Designing a nanobody against pyruvate kinase

The nanobody covers a patch of Enterobacteriaceae pyruvate kinase made of helix, strand and loop. Leucine, methionine and valine side chains make much of it hydrophobic, and beside them lie acidic residues and backbone groups available for hydrogen bonding.

Target sequence: LPVSALTDKDRSDLDAALNAGVDWIAVSFVQRPEDVAEVKKIARGRASVMAKIEKPQAVARLGEIMEIADALMV

Starting nanobody: QVQLQESGGGLVQPGGSLRLSCAASGRTSSVNNSSWFRQAPGKEREFVAVAILDFTAIFYADSVQGRFTVSRDDAKNTVYLQMNSLKPEDTAVYYCAIKILDPGGFGELYWGQGTQVTVSS

The predicted pose of the binder on its target:
């Protein structure tokens, strides 16, 4: 069951944090590589993106996730 | 920078075991994760296992869960992949990779050259 990682408000909040100069974005509830890729696209090099590996669905596609994410966490 | 050298591959019968080694040299501080991938002829490289944050958590691909184990020897700066109950579908070139977080926080995977594992009867 696909679930969008971000709402419009979440995207606005993320962009504001990036403009304020945060160094890292941690993406929770990662299920698919697309969840990380969307955050990387919004960040556009302003911050490093860390993927939290907590869902079984993420483990099934972990190879793709770890190539996209700058780091992994648990 | 960092260099990774895999070893321990070879020819083994189904049901057999092999232990692969990944020796790291050069700069190896600030490692976020250590991983193993494999690539069979004609297929894309696929994930096998990863150890995250100084081996705090270890994840395995479903196809190897319960048969493969990742471990390390800190004194030798070496990561291992113990492969048990090997099957013909495990035949591939096995690569180790690490992700090092440089100052600035943008990690990149560093890859070894690979070691061939062949499982056939």
């Amino acid at each position: 069951l696909p679930v969008s990682a971000l709402t419009d408000k979440d995207r606005s909040d993320l962009d504001a944090a990036l403009n304020a100069g945060v160094d890292w974005i941690a993406v929770s509830f990662v299920q698919r590589p697309e969840d990380v890729a969307e955050v990387k696209k919004i960040a556009r090099g302003r911050a490093s993106v860390m993927a939290k590996i907590e869902k079984p669905q993420a483990v099934a596609r972990l190879g793709e996730i770890m190539e996209i994410a700058d780091a992994l966490m648990v | 920078q960092v260099q990774l050298q895999e070893s321990g591959g070879g020819l083994v019968q189904p049901g057999g075991s092999l232990r692969l080694s990944c020796a790291a040299s050069g700069r190896t501080s600030s490692v976020n994760n250590s991983s193993w991938f494999r690539q069979a002829p004609g297929k894309e490289r696929e994930f096998v296992a990863v150890a995250i944050l100084d081996f705090t958590a270890i994840f395995y691909a479903d196809s190897v869960q319960g048969r493969f184990t990742v471990s390390r020897d800190d004194a030798k700066n070496t990561v291992y992949l113990q492969m048990n109950s090997l099957k013909p579908e495990d035949t591939a070139v096995y690569y180790c990779a690490i992700k090092i977080l440089d100052p600035g926080g943008f990690g990149e995977l560093y890859w070894g050259q690979g070691t061939q594992v062949t499982v056939s009867s």

None of these nanobodies has been made or assayed, so every structure and binding effect is a prediction. Residues are numbered sequentially along each chain, not by an antibody scheme. Each step makes replacements in the best nanobody so far, called the reference, and is judged against it. The starting nanobody is the first reference.

Step 1. What does Ile52Tyr/Phe59Trp do to binding? Prediction: computed binding goes down. In the reference, these CDR2 residues cover hydrophobic ground: Ile52 rests on target Leu72, and Phe59 on target Ile53, Val59, Leu62 and Val74. The variant cannot be placed reliably on the target, so its contacts are unknown. Both new side chains are larger and may overfill the available space. Neither is kept.

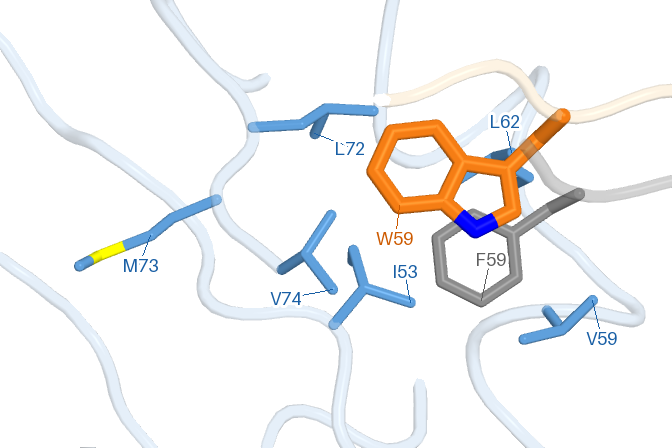
Phe59Trp near target Ile53, Val59, Leu62 and Val74, with the old side chain gray, the new one orange and target residues blue. Only one of the repeated predictions is pictured each time, with dashes for its possible hydrogen bonds; the text counts only contacts that most of the models share.

Step 2. How does Ser35Phe/Val50Leu compare with the reference? Prediction: computed affinity is far lower. Ser35 in CDR1 and Val50 in CDR2 both lie against Met66 of the target helix, and Val50 also meets target Leu62. No dependable binding geometry emerges for the variant. Hydrophobic side chains suit such partners in principle, so the likelier problem is a lack of room. The reference stands.

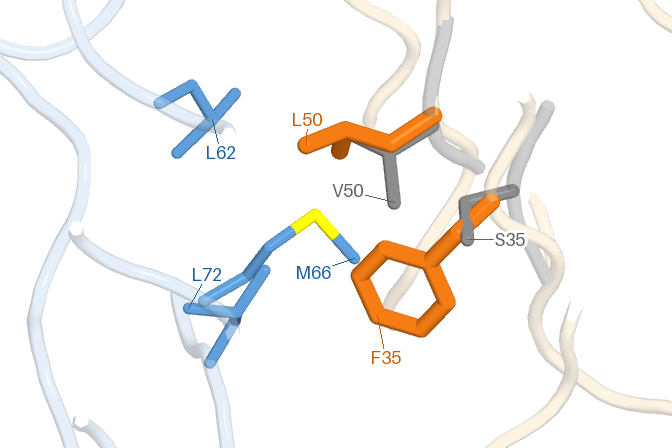
Ser35Phe/Val50Leu laid onto the reference pose, with target Leu62, Met66 and Leu72.

Step 3. What follows from Ser35Asp/Phe106Asp? Prediction: the pair is expected to reduce affinity greatly. Ser35 normally touches target Met66, while the ring of Phe106 in CDR3 spreads over target Gly45, Ala47, Ser48 and Asp70. The new arrangement is uncertain, but one negative charge would land by a methionine and another by an aspartate, both plausibly unfavorable. The pair is dropped.

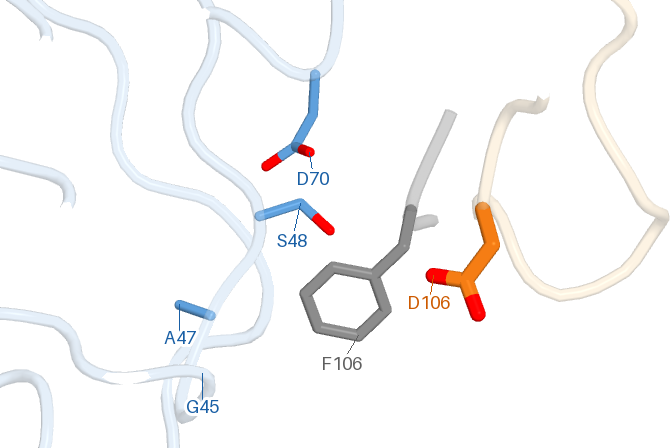
Phe106Asp laid onto the reference pose, with target Gly45, Ala47, Ser48 and Asp70.

Step 4. How does Asn32Arg/Gly104Thr fare? Prediction: computed binding goes down sharply. Asn32 in CDR1 sits against target Ala71 and hydrogen bonds to the backbone of target Leu72, whereas Gly104 in CDR3 only grazes target Ser48. The variant has no trustworthy bound structure. Arginine may be too long to reproduce the asparagine's bond, though threonine could also distort CDR3. The reference is unchanged.

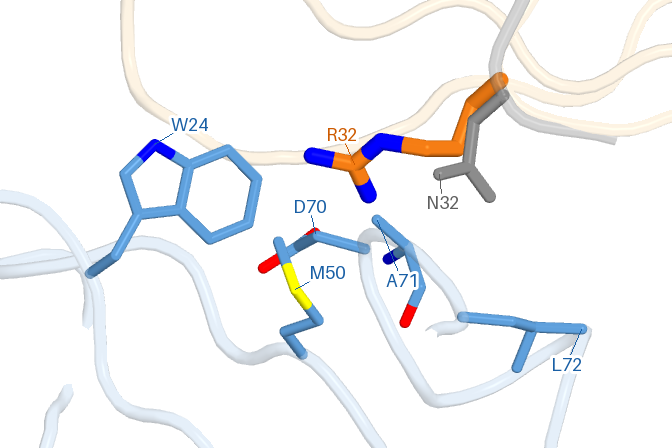
Asn32Arg laid onto the reference pose, with target Trp24, Met50, Asp70, Ala71 and Leu72.

Step 5. What is the effect of Asn33Ile/Lys99Phe? Prediction: modelled affinity is much lower. Asn33 in CDR1 makes only glancing contact with target Met66 and Leu72. Lys99 in CDR3 hydrogen bonds to the backbone of target Met66 and Ala69 and lies against target Asp70. The new contacts cannot be assigned, but phenylalanine lacks lysine's charged, hydrogen-bonding tip, a likely cost here. Neither replacement is retained.

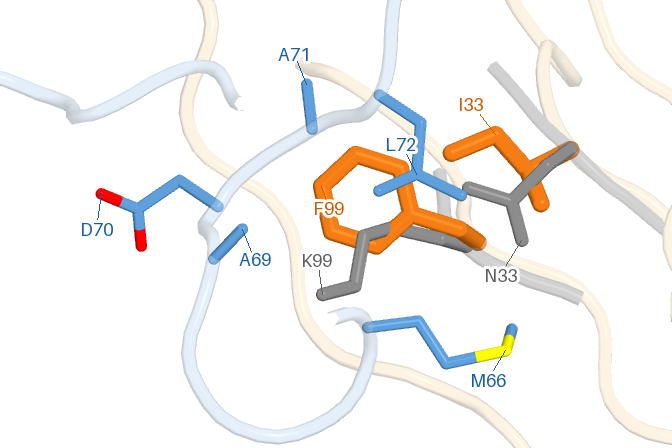
Asn33Ile/Lys99Phe laid onto the reference pose, with target Met66, Ala69, Asp70 and Leu72.

Step 6. What happens with Gly105Val/Gly107Lys? Prediction: computed binding goes down. In the reference CDR3, the backbone of Gly105 hydrogen bonds to target Ser48, and Gly107 brushes target Asp70. A lysine near that aspartate looks attractive, yet the variant finds no convincing placement. Glycine permits backbone shapes that other residues resist, and this loop may depend on them. Both glycines stay.

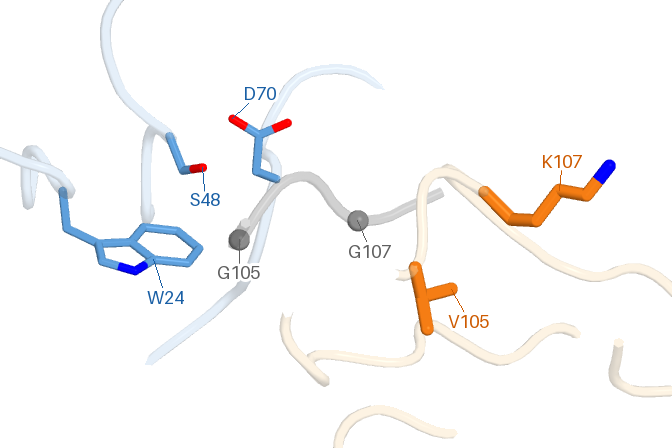
Gly105Val/Gly107Lys laid onto the reference pose, with target Trp24, Ser48 and Asp70.

Step 7. How does binding respond to Ala57Ser/Pro103Ser? Prediction: the pair is expected to enhance affinity. Ser57 in CDR2 rests on target Val74, as alanine does, and CDR3 position 103 has no lasting target contact in either form. Elsewhere, target Met66 gains contact with nanobody Leu109 and loses it with nanobody Ser35 and Phe47. These shifts do not clearly explain the gain. Both replacements enter the new reference.

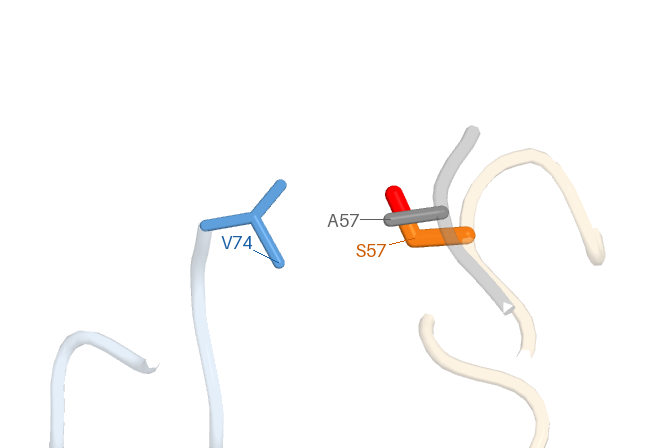
Ala57Ser beside target Val74.

Step 8. What does Val50Phe/Lys99Ser do? Prediction: computed binding goes down steeply. Val50 meets target Leu62, and Lys99 still bonds to the backbone of target Met66 and Ala69. How the variant would sit is unclear. Phenylalanine may crowd the helix, and serine is probably too short to reach lysine's partners. This echoes steps 2 and 5, although neither replacement is tested alone. The reference holds.

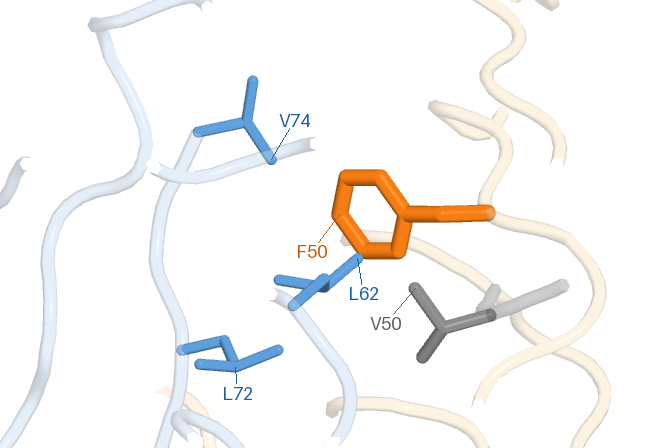
Val50Phe with target Leu62, Leu72 and Val74.

Step 9. Where does Leu101Trp/Phe106Glu leave affinity? Prediction: computed affinity is lower. In CDR3, Leu101 only skims target Trp24, Asp70 and Ala71, while tryptophan settles against target Trp24, Met50 and Ala71. However, Phe106 covers target Gly45, Ala47 and Ser48, and glutamate merely grazes target Ser48 and Asp70. Target Met66 also trades nanobody Leu109 for Ser35, Phe47 and Val50. As in step 3, exchanging the ring for an acid may be costly, here perhaps outweighing the added packing. The pair is set aside.

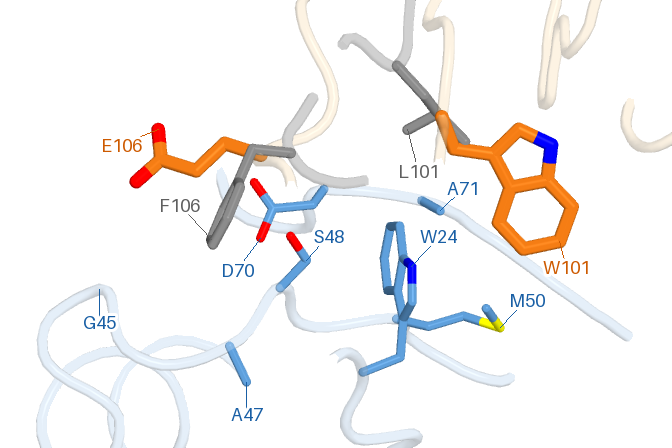
Leu101Trp/Phe106Glu with target Trp24, Gly45, Ala47, Ser48, Met50, Asp70 and Ala71.

Step 10. What comes of Asn33Ala/Gly104Arg? Prediction: computed binding goes up. Before and after, position 33 only brushes target Met66 and Leu72, and position 104 does the same with target Ser48. The new contacts appear elsewhere: nanobody Ser35 and Val50 close on target Met66, and nanobody Leu101 on target Ala71. The benefit may therefore come from better seating of the loops, and it cannot be assigned to either replacement. This variant becomes the reference.

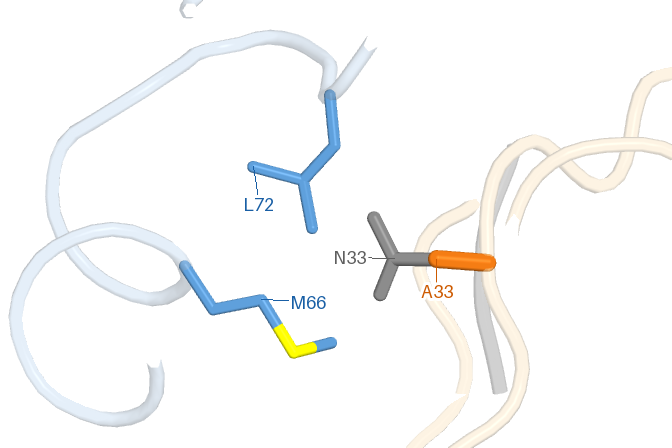
Asn33Ala with target Met66 and Leu72.

Step 11. How does Asn32Phe/Ser57Leu compare? Prediction: modelled affinity is far lower. Phe32 lies against target Ala71 and Leu72 but loses asparagine's hydrogen bond to the Leu72 backbone. Leu57 keeps serine's contact with target Val74. Nanobody Ser35 and Val50 come away from target Met66, and nanobody Phe59 from target Ile53. The lost bond, the extra bulk or both may unsettle the wider interface. Neither replacement is carried forward.

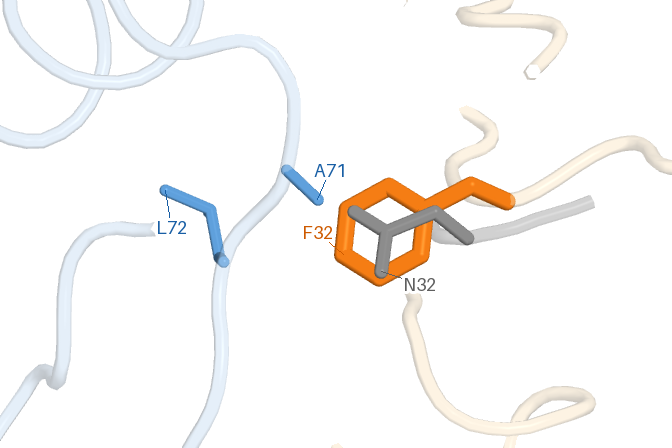
Asn32Phe with target Ala71 and Leu72.

Step 12. What is the result of Ser30Asn/Leu53Gly? Prediction: computed binding stays about the same. Neither position 30 in CDR1 nor position 53 in CDR2 holds a steady target contact, before or after. Nanobody Leu53 touches target Met73 in the starting design but no longer does so consistently, which may be why its side chain is dispensable. The reference is kept.

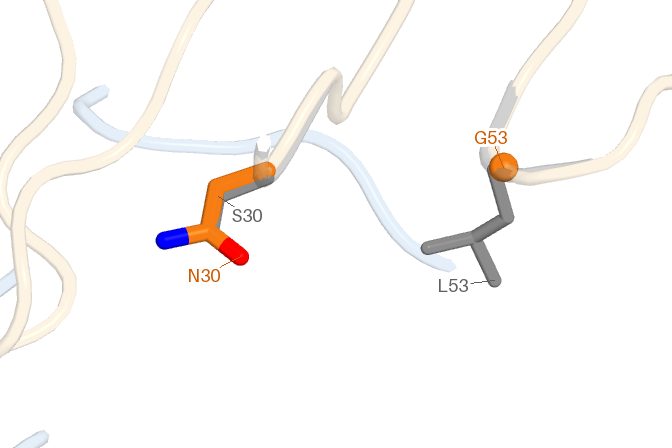
Ser30Asn/Leu53Gly, with no target residue close enough to draw.

Step 13. How does Ser29Asp/Thr56Ser fare? Prediction: computed affinity is essentially unchanged. Position 29 in CDR1 gains a charge and position 56 in CDR2 loses a methyl group, but neither the old nor the new side chains engage the target consistently. That probably explains the tolerance. Neither replacement is adopted.

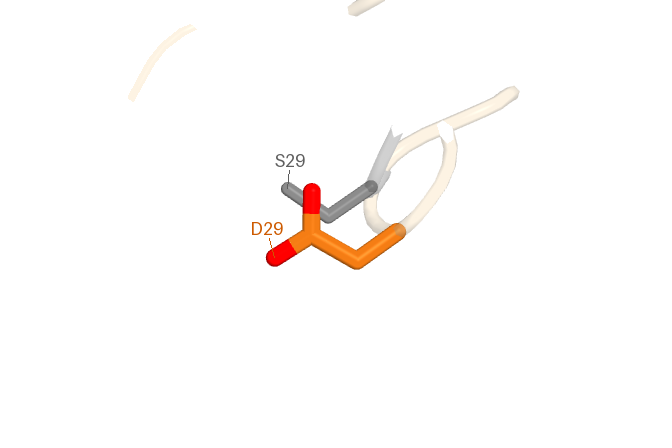
Ser29Asp, with no target residue near enough to show.

Step 14. What happens with Thr56Ser/Ser103Pro? Prediction: the pair is expected to leave affinity about level. Both positions lack a persistent target contact in either form. Since proline returns to position 103 without evident cost, and Thr56Ser also appears in neutral step 13, the gain in step 7 more likely comes from Ala57Ser. The reference keeps Thr56 and Ser103.

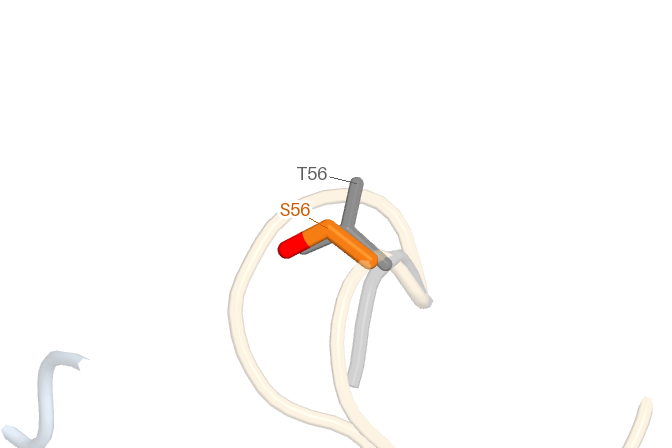
Thr56Ser, with no target residue within drawing range.

Step 15. What follows from Gly105Gln/Gly107Asn? Prediction: computed binding goes down. In the reference, the backbones of Gly105 and Gly107 hydrogen bond to target Ser48 and Asp70, respectively. Gln105 loses steady contact, and Asn107 touches Asp70 without the bond. Nanobody Leu101 also leaves target Ala71, and nanobody Phe106 leaves target Ala47 and Ser48, although nanobody Asn32 gains packing against target Leu72. Together with step 6, this suggests that one or both glycines let CDR3 lie close to the surface. They remain in place.

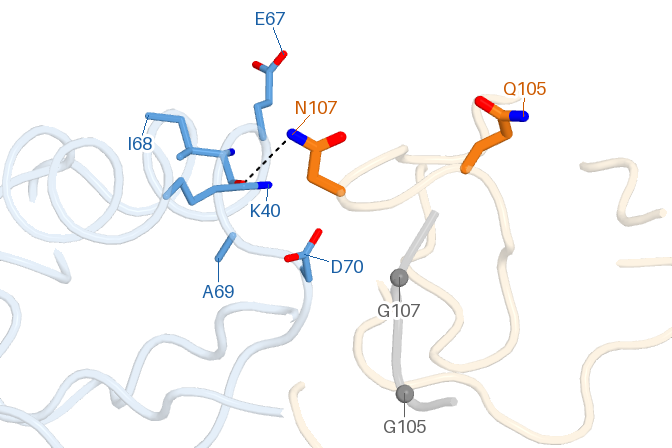
Gly105Gln/Gly107Asn, with the reference laid onto the new pose near target Lys40, Glu67, Ile68, Ala69 and Asp70.

Step 16. How does binding respond to Leu101Ser/Leu109Phe? Prediction: these CDR3 replacements are expected to reduce affinity. Ser101 gives up leucine's packing against target Ala71 and only grazes target Asp70. Phe109 keeps leucine's contact with target Glu67 and adds target Met66. The extra contact may fail to repay the loss at position 101, or the ring may itself fit poorly. The reference stands.

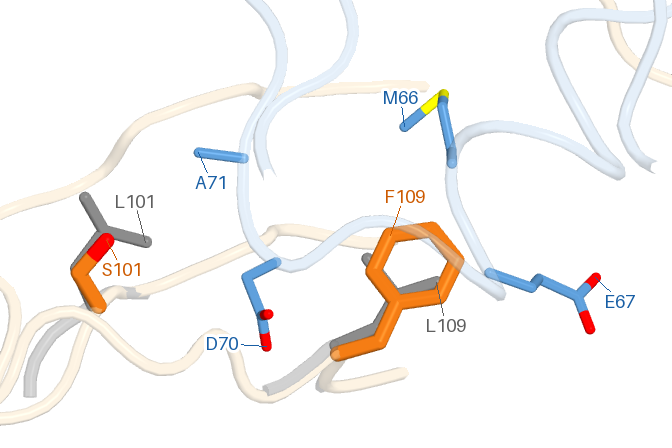
Leu101Ser/Leu109Phe with target Met66, Glu67, Asp70 and Ala71.

Step 17. What is the effect of Gly107Arg/Leu109Pro? Prediction: modelled affinity is much lower. Gly107 bonds through its backbone to target Asp70, and Leu109 leans on target Glu67. The variant yields no reliable complex. Removing a glycine and adding a proline both restrict the backbone, so CDR3 may lose its binding shape despite a positive charge near acidic partners. The pair is discarded.

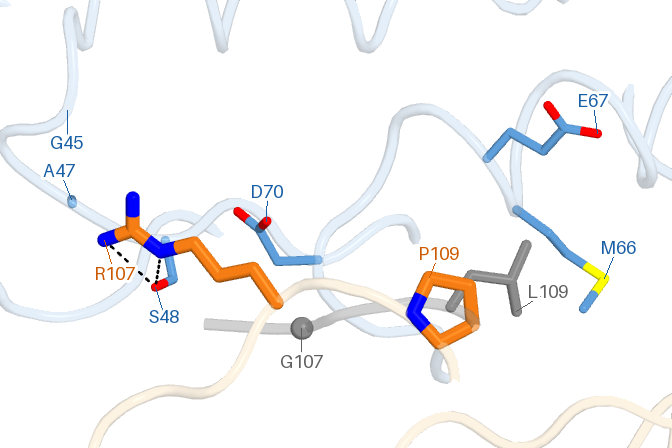
Gly107Arg/Leu109Pro with target Ser48, Met66, Glu67 and Asp70.

The best design is the reference from step 10, carrying Asn33Ala/Ala57Ser/Pro103Ser/Gly104Arg. Its predicted affinity is far higher than that of the starting nanobody, and its interface is modelled with moderate confidence.

Final nanobody: QVQLQESGGGLVQPGGSLRLSCAASGRTSSVNASSWFRQAPGKEREFVAVAILDFTSIFYADSVQGRFTVSRDDAKNTVYLQMNSLKPEDTAVYYCAIKILDSRGFGELYWGQGTQVTVSS

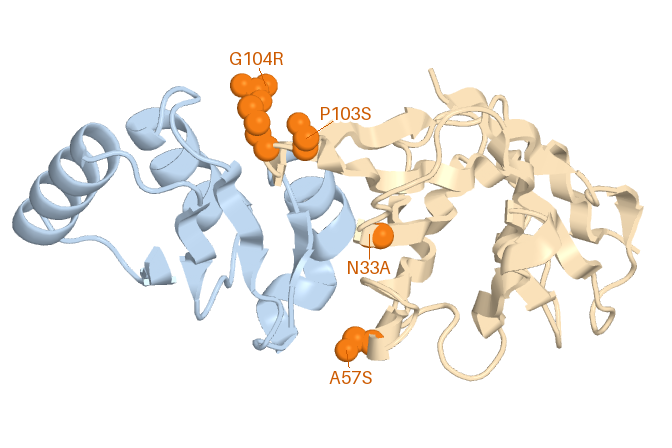
The whole final complex, with the target pale blue, the nanobody pale orange and side chains that differ from the start as orange spheres.

What does this target want from a binder? The predictions favor hydrophobic cover of the right size. Nanobody Phe37, Phe47, Val50 and the small Ser35 cover the target helix at Leu62, Gly63 and Met66, while nanobody Ile52 and Phe59 extend that cover to target Leu72 and Val74. In CDR3, they favor an aromatic ring at position 106 and leucines at 101 and 109. Small residues, alanine at 33 and serine at 57, accompany the predicted gains.

The predictions also favor keeping the polar anchors: nanobody Asn32 and Lys99 for bonds to the target backbone, and Gly105 and Gly107 for backbone bonds to target Ser48 and Asp70. In the final model, framework Arg45 adds a salt bridge to target Glu67.

Because replacements come in pairs, individual blame is uncertain. Even so, the predictions argue against extra bulk at nanobody positions 32, 35, 50, 52 and 59, acids at 35 or 106, proline at 109, and the loss of Lys99 or the two anchoring glycines. Positions 29, 30, 53, 56 and 103 appear tolerant of the replacements tried.